Biochemist: The target is a bacterial DUF721 domain-containing protein: MTKPRTSTTRELFGIIGKFPNASKIQAQWNAYFKKEGIDAFMDRYKTSVENLPERLSEMFHFDRRMYLVGSDLQEAIIPLLDELDEMAQNKGKVNVILNRKGVFSGKYEVDLSAKKLLS

The starting design is a 70-residue minibinder: GLREKIPKIKDADTFRGLVRELQTAADERAMSNPELREILRFAVFEAFKKKIPIPPDLAKEIQELRKQLQ

Structure prediction before any mutation:
């Protein structure tokens, strides 16, 4: 069977860790999804350093596409990732994690808006 | 199985042993890459939580295994 790959399932995104305006970020991402007709949802997942492996296990098993990573977790999560982009490696910090079929890539992005990260 | 060995990591030697078992499982295709990546991730976290130092040669072995599992 060789059907074209189309999204028939809701895409899942997450905010983990501390952000000054987490609820505002969540609302802005969800408004973007609605405006663009994207079947996706940005949720917030309560996360501490102690349960980072569980949050990443959930990312794999629930096929969560991306996490935005708050300041309290940006260093601690690095040893758990498979790849780092140059900016993340240089800064020693990760604020975005991409999940590509269970391979977790850490990135450091200046602009965390949905429009910038999904274009 | 390999998952049950994660809590038994207590020093660099036991951690290295598990990393090498994961390497063998990968080489033999005894488990899927996603499952092996997850076990390695939990193992690395266990070592970090227990403040087990990771010698440079072991860190290199872990990175090589990550590349193999992609």
């Amino acid at each position: 069977m060789t059907k074209p790959r189309t999204s028939t399932t809701r895409e899942l995104f997450g905010i983990i860790g501390k952000f000054p305006n987490a609820s505002k970020i969540q609302a802005q991402w969800n408004a973007y999804f609605k405006k663009e007709g994207i079947d996706a949802f940005m949720d917030r997942y309560k996360t501490s350093v102690e349960n980072l492996p569980e949050r990443l296990s959930e990312m794999f098993h629930f096929d969560r596409r991306m996490y935005l990573v708050g300041s309290d977790l940006q260093e601690a999560i690095i040893p758990l990732l498979d790849e780092l982009d140059e900016m993340a490696q240089n800064k020693g910090k990760v604020n975005v994690i991409l999940n590509r079929k269970g391979v977790f890539s850490g990135k450091y992005e200046v602009d965390l808006s949905a429009k910038k990260l999904l274009s | 199985g390999l998952r049950e060995k994660i809590p038994k990591i207590k020093d660099a030697d036991t951690f290295r042993g598990l990393v090498r078992e994961l390497q063998t499982a990968a080489d033999e295709r005894a488990m899927s890459n996603p499952e092996l990546r997850e076990i390695l991730r939990f193992a690395v976290f266990e070592a970090f939580k227990k403040k087990i130092p990771i010698p440079p040669d072991l860190a290199k072995e872990i990175q090589e295994l990550r590349k193999q599992l992609q």

Where do they meet?

Structural biologist: The target offers a helical face running from P53 to H61, a stretch from I78 to E83, and a loop and strand spanning K101 to F104. The binder's third helix lies across these, with its fourth helix and tail alongside. All the structures and binding outcomes we discuss are computed, not measured.

Biochemist: Would the binder edits R37K, R41V and F45L change binding?

Structural biologist: All sit in helix 3. R37 hydrogen-bonds to the target's backbone at K101 and G102. R41 lies against target L56, L80 and F104, bonds to the L80 backbone and forms a salt bridge with D82. F45 covers target V49, E50, P53 and L80. Predicted binding is far weaker, and no reliable pose emerges. Any of the three edits could be responsible.

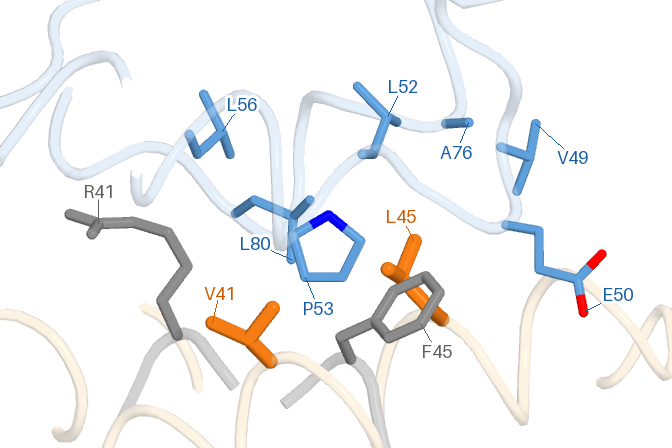
Binder edits F45L and R41V near target P53, L56 and L80, with old side chains gray, new ones orange and target residues blue. Only one of the repeated predictions is pictured each time, with dashes for its possible hydrogen bonds; the text counts only contacts that most of the models share.

Biochemist: My colleague thinks P34I, E38T and R41Y would alter binding. Your opinion?

Structural biologist: Along the helix from R41, P34 touches target F60, and E38 hydrogen-bonds to target S57 and H61. The variant is predicted to bind more weakly. In a shifted pose, I34 meets target H61 and T38 keeps only S57. Y41 reaches the arginine's hydrophobic neighbours but lacks its salt bridge and backbone bond, so lost polar contacts may contribute.

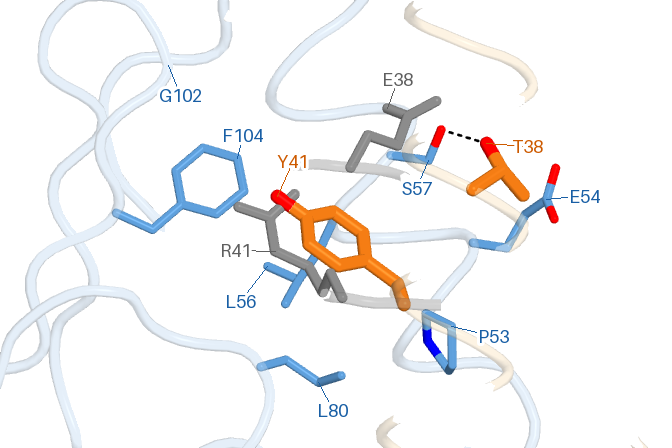
R41Y and E38T beside target L56, S57, L80 and F104.

Biochemist: Does E64A leave binding intact?

Structural biologist: E64, in helix 4, has no lasting contact with the target. Predicted binding improves greatly, making this the current lead. Alanine makes no steady contact either, but the binder shifts: R41 gains a bond to the target's G102 backbone, F45 reaches target L56 and F48 meets target V49. R37 loses its backbone bonds and P34 leaves target F60. The effect seems indirect, perhaps from alanine's preference for helices or the removal of a charge.

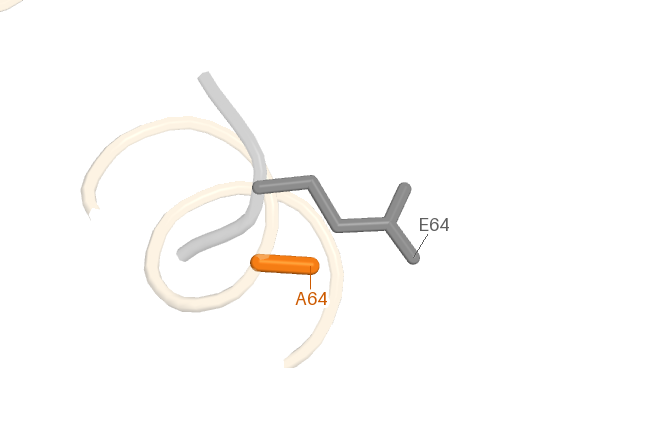
E64A, with no target residue close enough to be drawn.

Biochemist: Should adding K5R, V44I and R66K count as a gain of binding?

Structural biologist: K5, in helix 1, has no steady target partner. V44, in helix 3, grazes target P79 and L80. R66, in helix 4, bonds to the target's P79 and L81 backbone and rests against D82. A gain is predicted, and all three join E64A in the current lead. I44 settles against target P79 and L80, plausibly helped by its extra carbon. K66 keeps both bonds, and R5 stays out of contact. The pose shifts again, restoring those P34 and R37 contacts and giving up the ones gained with E64A.

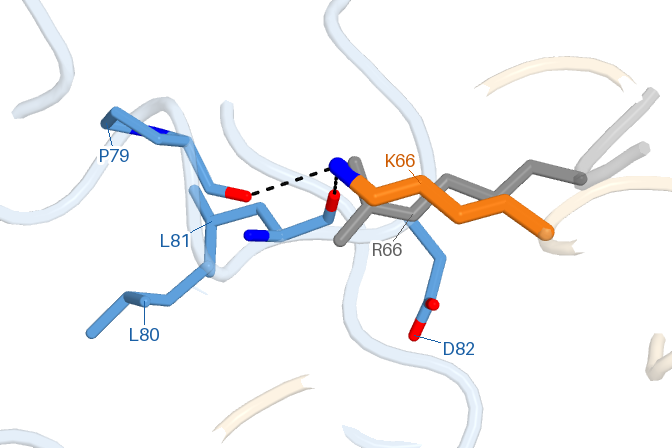
R66K beside target P79, L80, L81 and D82.

Biochemist: Would F42V bind any differently from the current lead?

Structural biologist: F42, in helix 3, lies over target P53 and E54. Yes, the variant is predicted to bind far more weakly. It has no dependable pose, but I suspect valine is too short to cover that surface, and its branching suits a helix poorly.

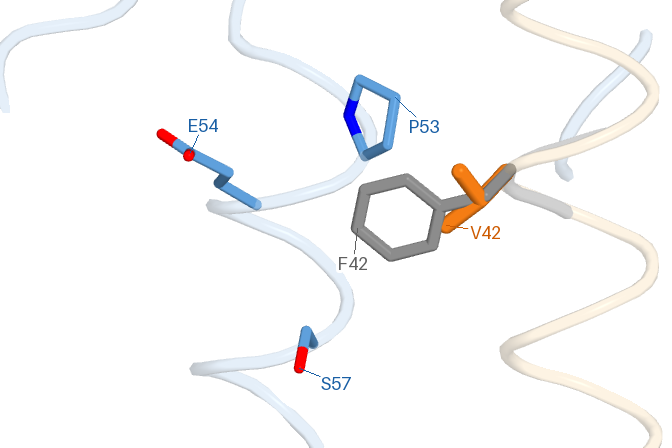
F42V laid onto the earlier design's pose, near target P53, E54 and S57.

Biochemist: A colleague expects F45Y to make a difference. Is that so?

Structural biologist: F45 contacts target V49, E50, P53 and L80. Yes, computed binding drops sharply. Tyrosine gains a hydrogen bond to the target's E50 backbone but loses V49 and L80. Accommodating the hydroxyl may pull the ring away from those nonpolar neighbours, so an added hydrogen bond need not pay for itself.

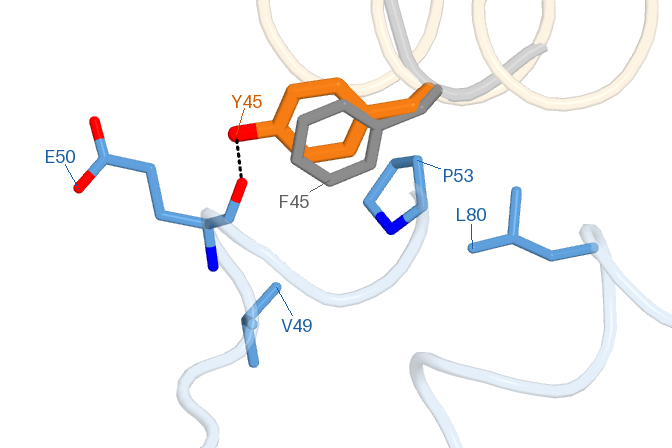
F45Y among target V49, E50, P53 and L80.

Biochemist: Does binding hold with F42M, K66R and Q70D?

Structural biologist: F42 covers target P53 and E54, K66 bonds to the target's P79 and L81 backbone, and the binder's terminal Q70 touches target E83 and V103. No, predicted binding is severely impaired, with no trustworthy placement. Aspartate might be repelled by the target's D82 and E83, though this variant cannot separate that from the other edits.

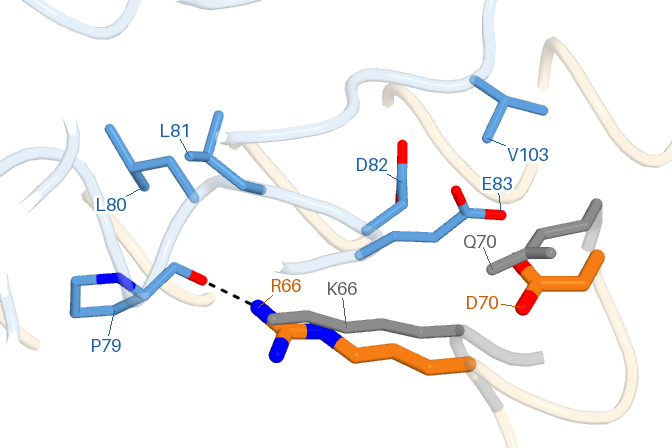
K66R and Q70D near target P79, L81, E83 and V103.

Biochemist: Is R37E with R41K and Q70M a gain-of-binding variant?

Structural biologist: R37 holds the target's K101 and G102 backbone, R41 pairs with target D82, and Q70 rests by target E83 and V103. No, a large loss is predicted, and the pose is uncertain. Glutamate's side chain cannot donate arginine's hydrogen bonds, and lysine keeps the charge without the flat, branched tip. Either could matter, as could the methionine.

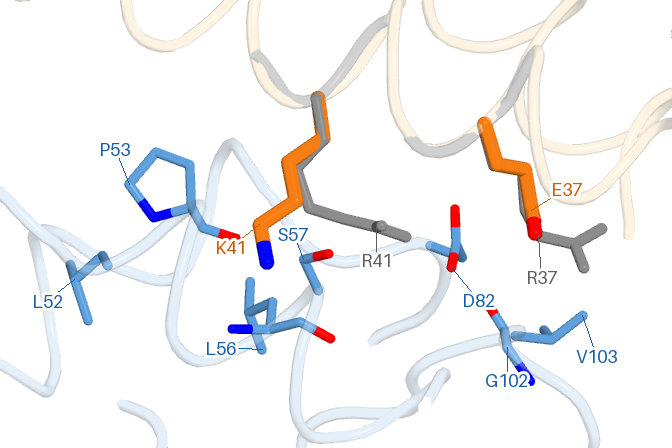
R41K and R37E laid onto the earlier design's pose, near target L56, D82, G102 and V103.

Biochemist: Would R37S alone change anything?

Structural biologist: R37 lies against target G102 while bonding to that loop's backbone. Yes, modelled binding is far weaker, without a convincing pose. Serine can form hydrogen bonds but is probably too short to reach the loop. This time the loss belongs to position 37 alone.

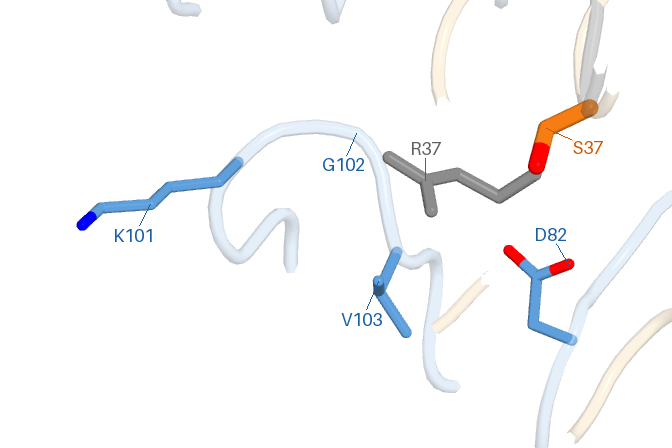
R37S laid onto the earlier design's pose, near target K101, G102 and V103.

Biochemist: My colleague thinks even K66R by itself would register. Do you agree?

Structural biologist: It restores the starting residue where lysine bonds to the target's P79 and L81 backbone. Yes, predicted binding is far poorer than the current lead's. Arginine makes the same bonds, so the contacts don't explain it. The reversal does suggest that lysine contributed to the earlier triple edit's gain.

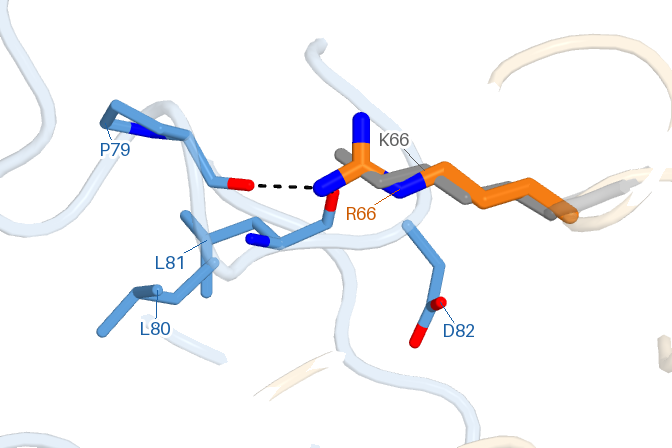
K66R alongside target P79 through D82.

Biochemist: Do P34E, F45Y and K66R together preserve binding?

Structural biologist: P34 touches target F60, F45 covers the patch around target P53, and K66 has its backbone bonds. No, binding is predicted to suffer greatly. E34 finds no steady partner, Y45 lies against target P53, L56 and L80, and R66 keeps the bonds. The binder shifts, and R37 loses the target loop. Two of these edits were already unfavorable alone, so I can't judge P34E.

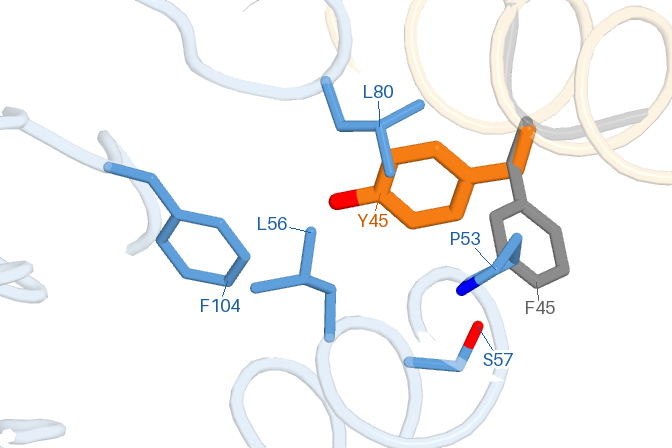
F45Y with the old binder laid onto the new pose, near target P53, L56 and L80.

Biochemist: Should R37A, R41A and F45Q be considered a gain?

Structural biologist: The old residues engage the target's G102 loop, its L80 and D82 region, and its P53 patch, respectively. No, the prediction is a heavy loss, with no settled pose. Alanine can replace neither arginine's polar contacts, a likely cause, although glutamine's share is unknown.

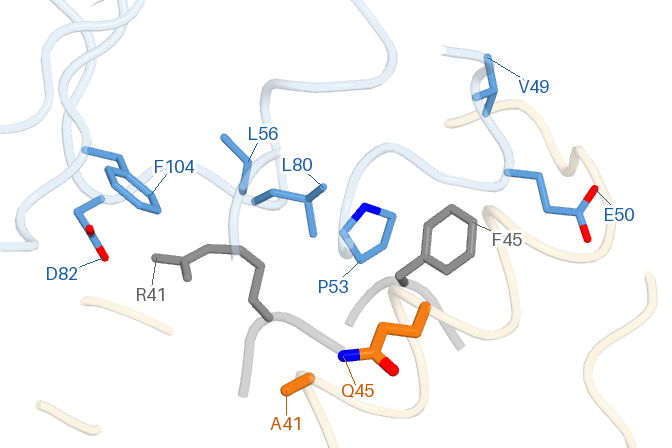
R41A and F45Q near target P53, L80, D82 and F104.

Biochemist: Would F42N, K66V and Q70E bind differently from the current lead?

Structural biologist: F42 sits on target P53 and E54, K66 reaches target P79 and L81, and Q70 meets target E83 and V103. Yes, far weaker binding is expected, and the binder cannot be placed reliably. Losing the ring, losing lysine's hydrogen-bond donor and putting an acid near acids are all plausible costs.

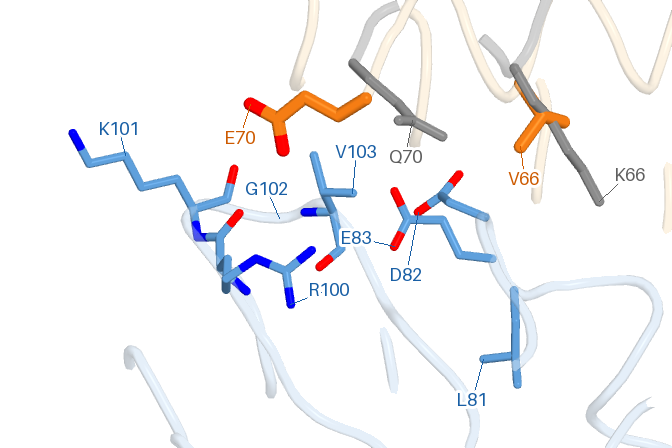
K66V and Q70E laid onto the earlier design's pose, near target L81, D82, E83 and V103.

Biochemist: A colleague suspects R41M changes binding. What is your view?

Structural biologist: R41 combines packing against target L56, L80 and F104 with a backbone bond and the D82 salt bridge. Predicted binding falls a long way. Methionine holds no steady contact, and the binder moves, bringing F48 onto target L52, P53 and L80 while R37 loses its backbone bonds. A long hydrophobic chain apparently cannot substitute for one with a charged tip.

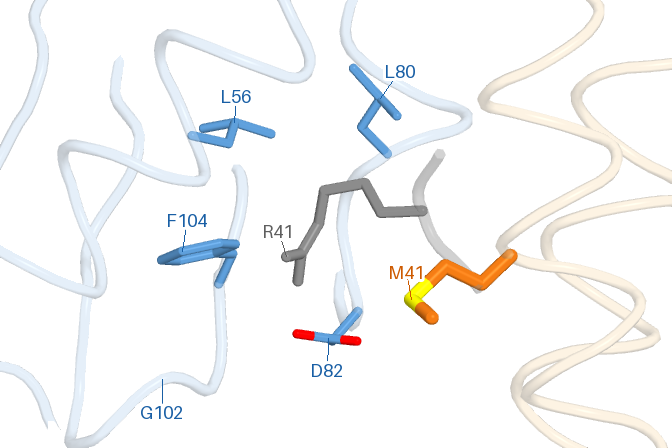
R41M near target L56, L80, D82 and F104.

Biochemist: Does F45G leave binding intact?

Structural biologist: It removes the ring that touches target V49, E50, P53 and L80. Yes, and predicted binding improves, so the edit enters the current lead. Glycine only brushes target P53 and L80. Elsewhere, R41 gains a backbone bond to target G102, Q70 gains one to target D82, and F42 reaches target S57. Perhaps removing bulk lets the neighbours seat better, which would also fit the larger tyrosine's poor showing.

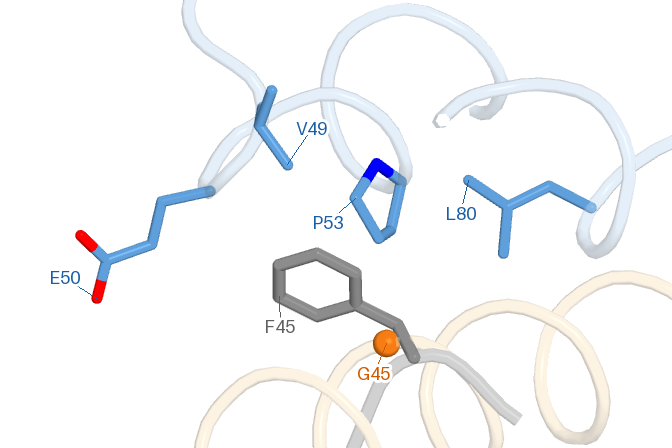
F45G opposite target V49, E50, P53 and L80.

Biochemist: With that glycine in place, is K66R a gain of binding?

Structural biologist: K66 still bonds to the target's P79 and L81 backbone. No, the variant loses binding in the prediction. Arginine keeps both bonds and adds packing against target L81 and D82, so again the contacts don't account for the preference. Lysine's smaller tip may simply fit more comfortably.

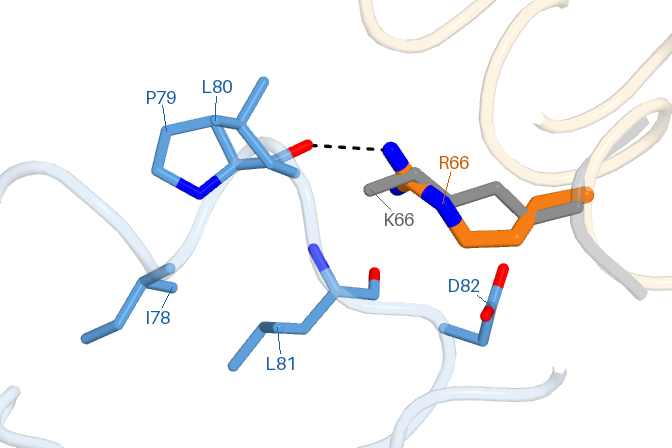
K66R near target I78, P79, L81 and D82.

Biochemist: Would R41F make the binder hold the target any differently?

Structural biologist: R41 now bonds to the target's backbone at both L80 and G102, besides its packing and salt bridge. Yes, computed binding is far weaker, with no clear pose. Phenylalanine offers a flat surface but neither charge nor a side-chain donor, which supports the inference from methionine.

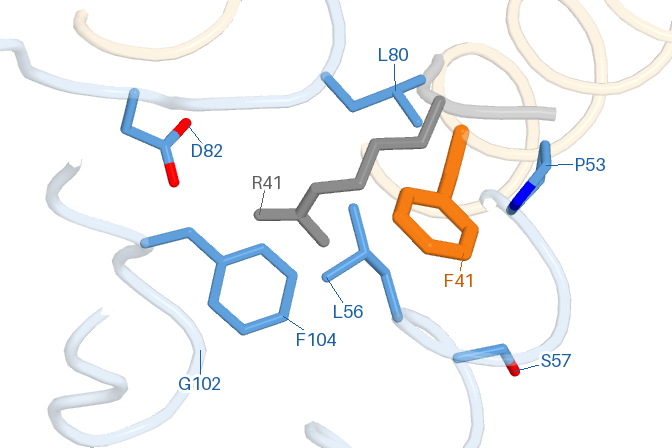
R41F among target L56, L80, D82, G102 and F104.

Biochemist: My colleague thinks K66Q would affect binding. Is that true?

Structural biologist: Lysine bridges the target's backbone at P79 and L81. Yes, glutamine is predicted to weaken binding. It keeps only the P79 bond, while the binder's Q70 trades packing against target E83 for D82. A neutral amide probably serves those backbone oxygens less well than lysine's charged tip.

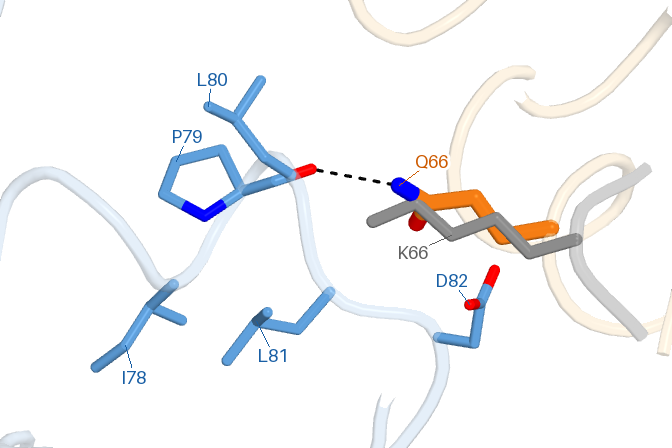
K66Q beside target P79, L80, L81 and D82.

Biochemist: Which design comes out best overall?

Structural biologist: The one carrying K5R, V44I, F45G, E64A and R66K. It is predicted to bind far better than the start, with a confidently modelled interface. Its sequence is: GLRERIPKIKDADTFRGLVRELQTAADERAMSNPELREILRFAIGEAFKKKIPIPPDLAKEIQALKKQLQ

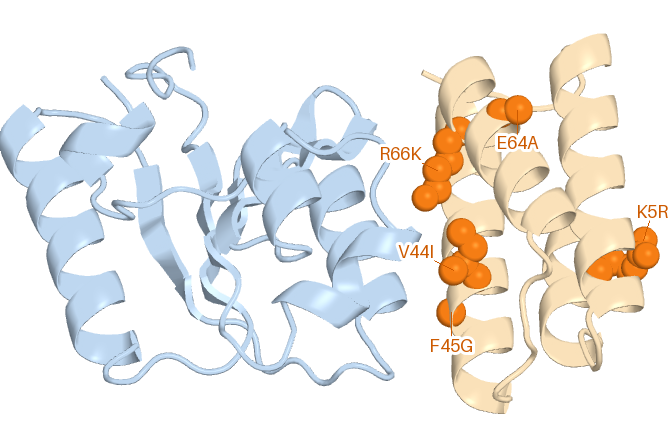
The whole final complex, with the target pale blue, the binder pale orange and side chains that differ from the start as orange spheres.

Biochemist: So what does this target want from a binder?

Structural biologist: The predictions favor an interface carried by binder positions 37, 41, 42 and 66. Arginine at 41 packs against target L56, L80 and F104 while engaging D82 and the backbone. Arginine at 37 reaches the target's K101 and G102 backbone, and phenylalanine at 42 covers target P53, E54 and S57. At 66, lysine is favored over arginine or glutamine for bonding to target P79 and L81.

Around these, binder P34 meets target F60, E38 bonds to target S57 and H61, I44 and F48 cover target L80 and P79, K49 pairs with target E50, and Q70 lies by target E83 and V103, though none was edited alone. The predictions also favor glycine at 45 and, outside the interface, alanine at 64. They argue against a purely hydrophobic residue at 41, short replacements at 37 or 42, and tyrosine at 45.